Target, a Type II bacterial toxin-antitoxin system ParE-like toxin domain-containing protein: MIVKQSGIFSRRVKKLHPAEKQALDDVVKVIIEDPAIGELKVGDLTGVQVYKYKHKAQQNLLAYRFVEEELILTLLALGSHENFYRDLKKQ

Starting antibody Fv, numbered sequentially along each chain: VH: QVQLVQSGAEVKKPGASVKVSCKASGYTYSNYQIHWVRQAPGQGLEWMGWITMGSGDTNYAQKVQGRVTMTADTSTSTAYMDLRSLRSDDTAVYYCARALGATGLSVWGQGTTVTVSS VL: DIVMTQTPLSLSVTPGQPASISCKSSQSLVGFRGINLLYWYLQKPGQPPQLLIYEASNRASGVPDRFSGSGSGTDFTLKISRVEAEDVGIYYCMQAQSEPETFGQGTKVEIK

All structures and binding changes here are computed predictions, unconfirmed by measurement.

## Round 1: VH N31F

In CDR-H1, VH N31 hydrogen-bonds to the backbone of target A36 and I37. Is N31F tolerated without loss of affinity?

Prediction: No, modelled affinity falls below that of the starting design, which remains the reference. Phenylalanine touches target I37 but cannot replace the amide's hydrogen bonds, the likely cost.

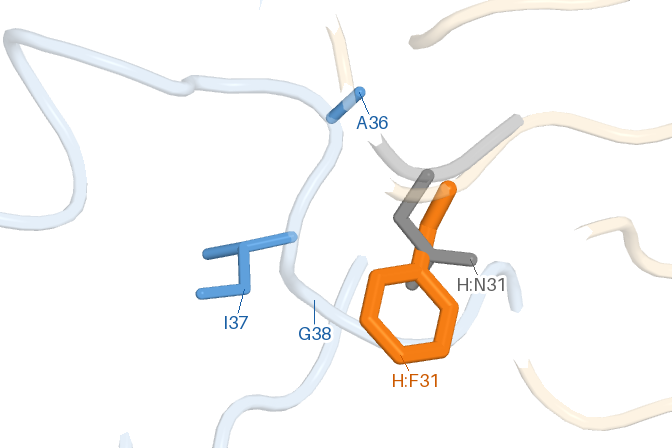
VH N31F beside target A36, I37 and G38, with the old side chain gray, the new orange and the target blue. Here and below, any dashes link polar atoms that lie close in one sampled model; the discussion ignores those that don't recur across predictions.

## Round 2: VH R98Y

VH R98, in CDR-H3, forms a salt bridge with target E68. Is R98Y predicted to strengthen or weaken binding?

Prediction: Weaken it. The tyrosine's placement is uncertain, but a neutral ring would forfeit the charge pairing.

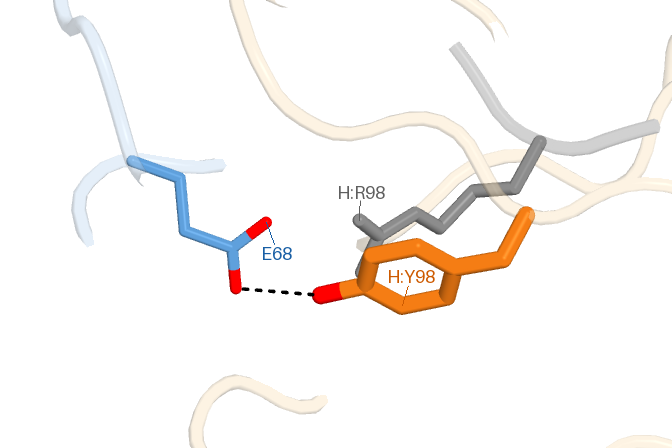
VH R98Y beside target E68.

## Round 3: VH L100T

VH L100, in CDR-H3, rests against target A36, F66 and E68. Does L100T impair binding?

Prediction: No, computed binding is about the same, and the reference stays. Threonine keeps only the target F66 contact, while VH Y29 also reaches that ring, perhaps compensating.

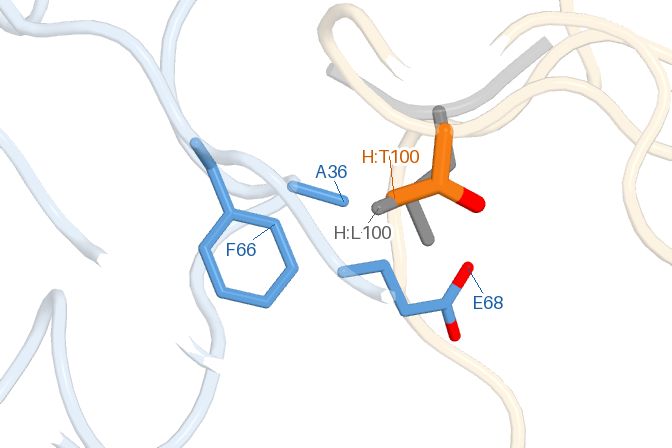
VH L100T beside target A36, F66 and E68.

## Round 4: VL Y54H

Framework residue VL Y54 lies against target V67 and E69. Would Y54H make binding worse or better?

Prediction: Worse. The smaller histidine cannot be placed reliably, so the cause is unclear.

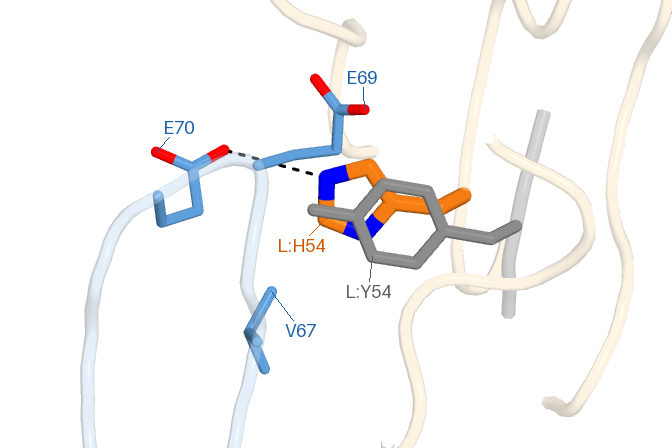
VL Y54H beside target V67, E69 and E70.

## Round 5: VH L100Y and VL R33D

VH L100 touches target A36, F66 and E68; VL R33, in CDR-L1, touches target L76 and hydrogen-bonds to Q91. Would one anticipate weaker binding with L100Y and R33D?

Prediction: Yes, far weaker binding is anticipated. Neither side chain is modelled with confidence; added bulk, reversed charge or both could be responsible.

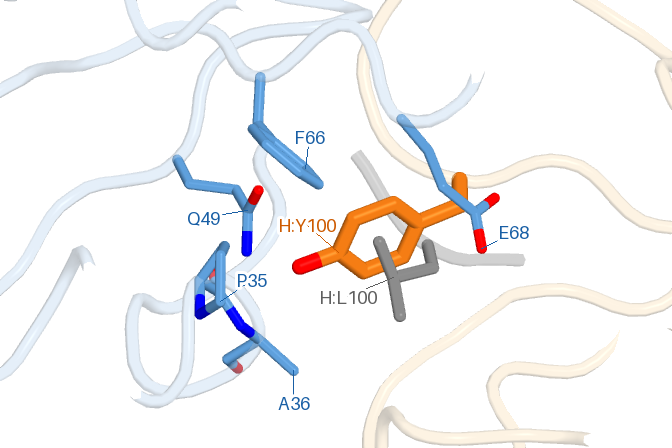
VH L100Y beside target A36, F66 and E68.

## Round 6: VH L100N and VL R33K

These swaps put an amide in place of the leucine by target F66, and lysine in place of the arginine bonded to target Q91. Are they tolerated without loss of affinity?

Prediction: No, predicted affinity drops. Both placements are uncertain, and neither swap can be blamed alone.

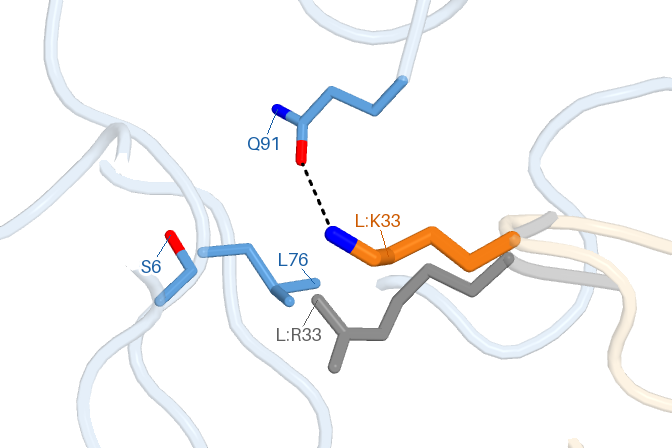
VL R33K beside target S6, L76 and Q91.

## Round 7: VH Y29W

VH Y29, in CDR-H1, covers target D34, P35 and A36. Is Y29W predicted to strengthen or weaken binding?

Prediction: Neither, so tyrosine stays. Tryptophan covers the same residues, suggesting that either aromatic ring suffices.

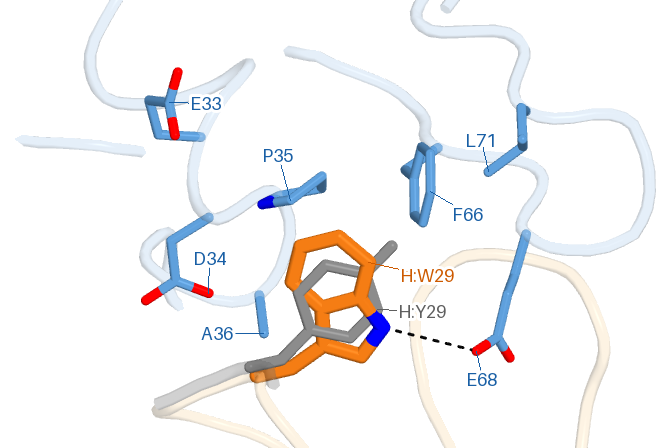
VH Y29W beside target D34, P35 and A36.

## Round 8: VH G104L

VH G104, in CDR-H3, has no lasting contact with the target. Does G104L impair binding?

Prediction: No, it improves modelled binding and joins the reference. Leucine reaches target T46, probably burying surface that glycine cannot, although VL R33 loses its backbone hydrogen bond to target Q91.

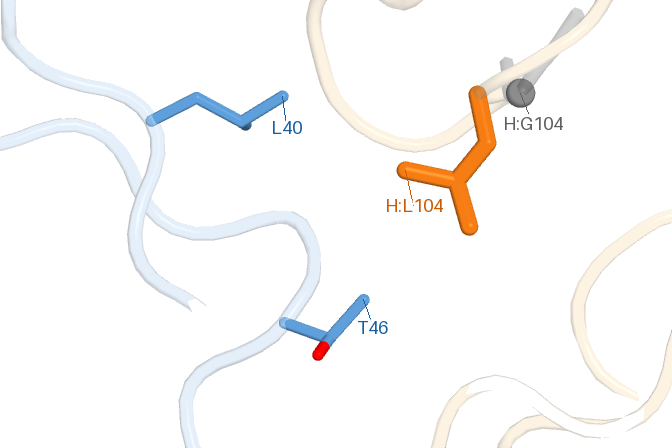
VH G104L beside target L40 and T46.

## Round 9: VL A96I

The backbone of VL A96, in CDR-L3, hydrogen-bonds to target T46. Would A96I make binding worse or better?

Prediction: Worse. Isoleucine touches target T46 but the hydrogen bond disappears, perhaps because the branched side chain holds the backbone away.

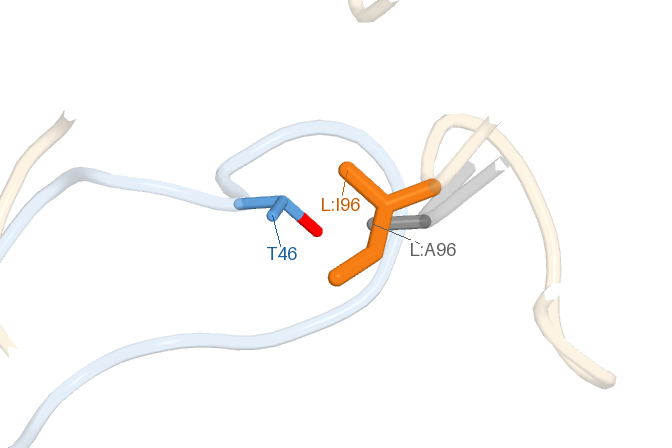
VL A96I beside target T46.

## Round 10: VH T103L and VH S106R

In CDR-H3, VH T103 contacts target E69, while VH S106 only grazes target E68 and E69. Would one anticipate weaker binding with T103L and S106R?

Prediction: No, better binding is expected, and both enter the reference. Leucine keeps the contact with target E69, and arginine adds a salt bridge to it. Positive charge plausibly suits this acidic patch, but neither swap is tested alone.

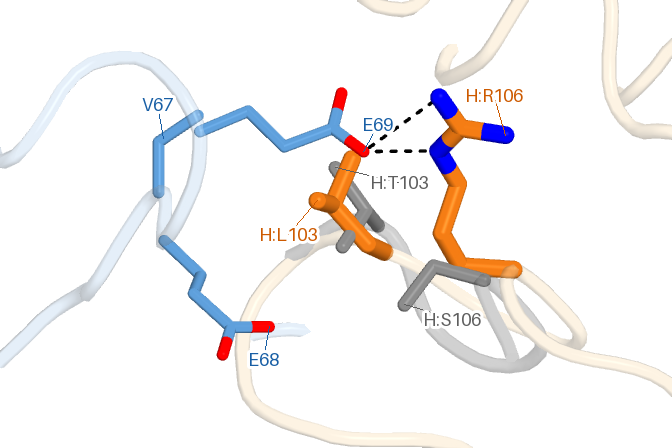
VH T103L and S106R beside target V67, E68 and E69.

## Round 11: VH R106N and VL F32H

VH R106 pairs with target E69. VL F32, in CDR-L1, nestles against target L45, V48 and L76 and shares a backbone hydrogen bond with D44. Are R106N and F32H tolerated together?

Prediction: Yes, with computed affinity about unchanged; the reference stays. The salt bridge and target L76 contact go, while histidine adds a hydrogen bond to the target T46 backbone. The changes may cancel, or each may matter little.

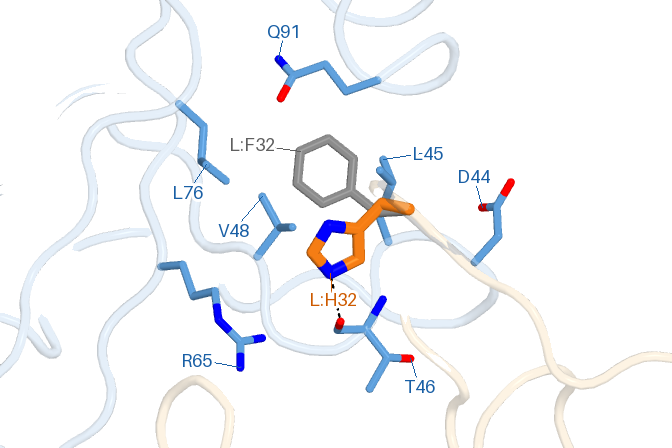
VL F32H beside target D44, L45, T46 and V48.

## Round 12: VH L100Y

In the current reference, VH L100 touches only target A36. Is L100Y alone predicted to strengthen or weaken binding?

Prediction: Weaken it greatly. Tyrosine meets target P35, A36, F66 and E68 and hydrogen-bonds to the A36 backbone. These added contacts do not explain the loss, though crowding is possible.

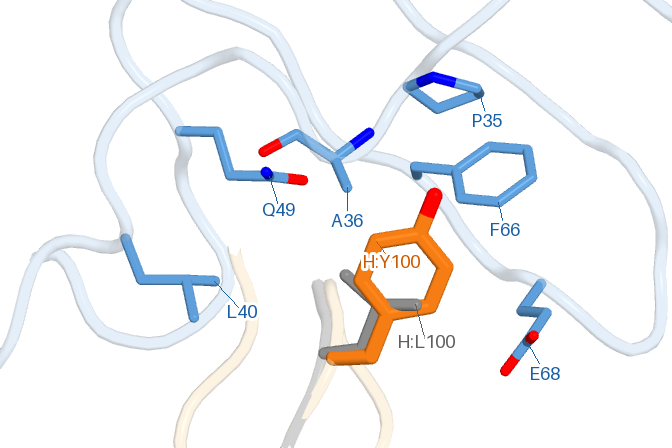
VH L100Y beside target P35, A36, F66 and E68.

## Round 13: VH L100D

This swap turns the leucine against target A36 into an acid. Does L100D impair binding?

Prediction: Yes, modelled binding is severely impaired. Aspartate sits near target E68, which loses its salt bridge with VH R98 and its contact with VH Y29. Repulsion between the acids is the likely cause.

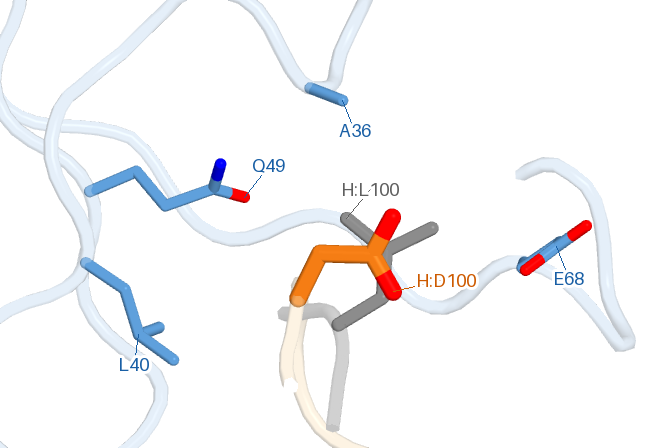
VH L100D beside target A36 and E68.

## Round 14: VH L103K

VH L103 leans on target E69. Would L103K make binding worse or better?

Prediction: Far worse. Lysine contacts target T46 instead of pairing with E69, and the backbone hydrogen bond between VH A102 and target F66 is lost. The loop seems to shift, so a nearby acid does not guarantee a salt bridge.

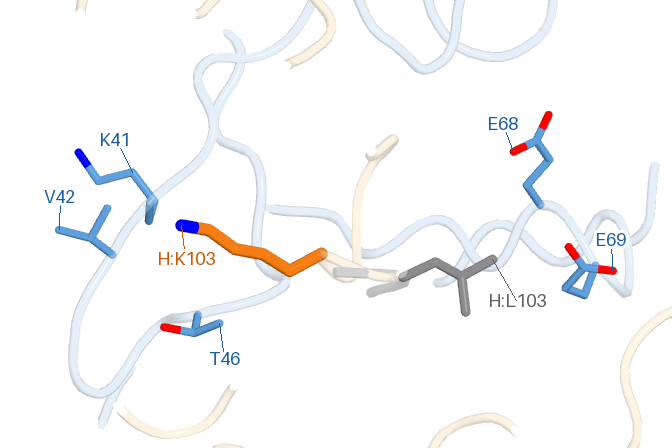
VH L103K beside target T46, E68 and E69.

## Round 15: VH A102D

VH A102, in CDR-H3, hydrogen-bonds backbone to backbone with target F66. Would one anticipate A102D to bind less well than the reference?

Prediction: Yes, much weaker binding is anticipated. Aspartate bonds to the target E68 backbone, but the F66 bond goes and VH L100 leaves target A36. A charge here probably unseats the loop.

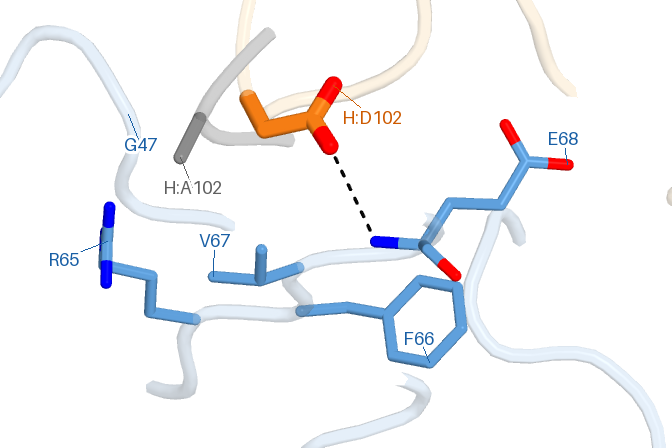
VH A102D beside target R65, F66 and E68.

## Round 16: VH A99Y

VH A99, in CDR-H3, scarcely reaches target L40. Is A99Y tolerated without loss of affinity?

Prediction: Yes, predicted affinity even improves, and the swap joins the reference. Tyrosine lies against target L40 and hydrogen-bonds to the backbone of K41 and G47, apparently filling unused space while satisfying polar groups. Elsewhere, VL R33 gains hydrogen bonds to target S6, L76 and D87, while VH S30 loses its bond to target D34.

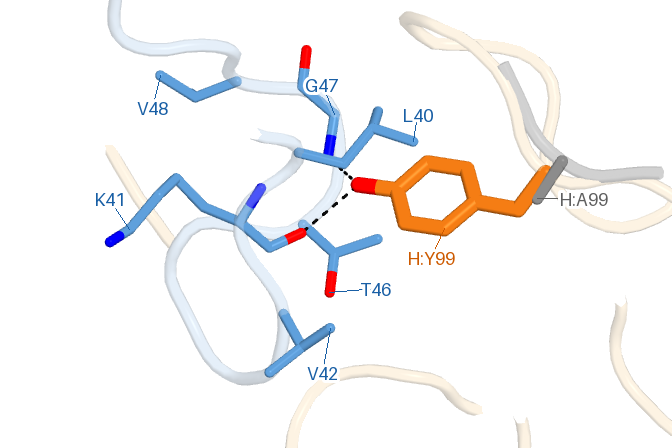
VH A99Y beside target L40, K41 and G47.

## Round 17: VH A102Y and VL F32V

VH A102 now touches target R65 and bonds to the F66 backbone; VL F32 touches target L45 and V48 and bonds to the D44 backbone. Are A102Y and F32V predicted to strengthen or weaken binding?

Prediction: Weaken it greatly. Tyrosine spreads over target R65, F66 and V67 and bonds to E69, but loses the F66 backbone bond. Valine gives up target V48 while reaching L88 and K89. Either loss could matter, and the swaps cannot be separated.

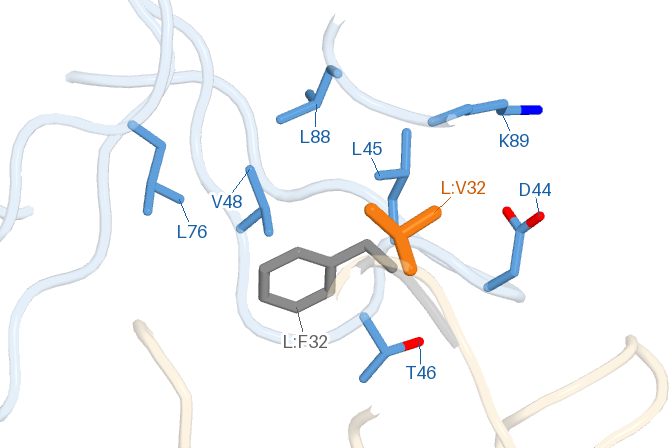
VL F32V beside target L45, V48, L88 and K89.

## Which design comes out best?

The reference from round 16 carries VH A99Y, T103L, G104L and S106R, and is predicted to bind far better than the start, with a confidently modelled interface.

Its sequence: VH: QVQLVQSGAEVKKPGASVKVSCKASGYTYSNYQIHWVRQAPGQGLEWMGWITMGSGDTNYAQKVQGRVTMTADTSTSTAYMDLRSLRSDDTAVYYCARYLGALLLRVWGQGTTVTVSS VL: DIVMTQTPLSLSVTPGQPASISCKSSQSLVGFRGINLLYWYLQKPGQPPQLLIYEASNRASGVPDRFSGSGSGTDFTLKISRVEAEDVGIYYCMQAQSEPETFGQGTKVEIK

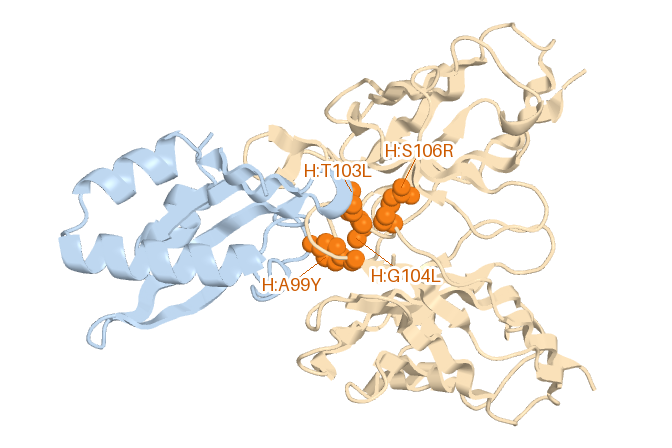
The final complex, with the target pale blue, the binder pale orange and the changed side chains as orange spheres.

## What does this target want from a binder?

The predictions favor building out CDR-H3 where small residues make little contact: tyrosine at VH 99 for target L40 and the nearby backbone, and leucine at VH 104, although its target T46 contact is not evident in the final model. By target E68 and E69, they favor keeping VH R98 and adding VH L103 with R106, though that last arginine may be replaceable.

They also favor preserving hydrogen bonds that involve backbone, with asparagine at VH 31 and alanine at VH 102 and VL 96. Aromatic rings appear to suit VH 29 and VL 32, and tyrosine is preferred to histidine at VL 54. VH 100 accepts leucine or threonine.

The predictions argue against acids at VH 100 or 102, tyrosine at VH 100 and lysine at VH 103. Extra contacts alone do not ensure better predicted binding.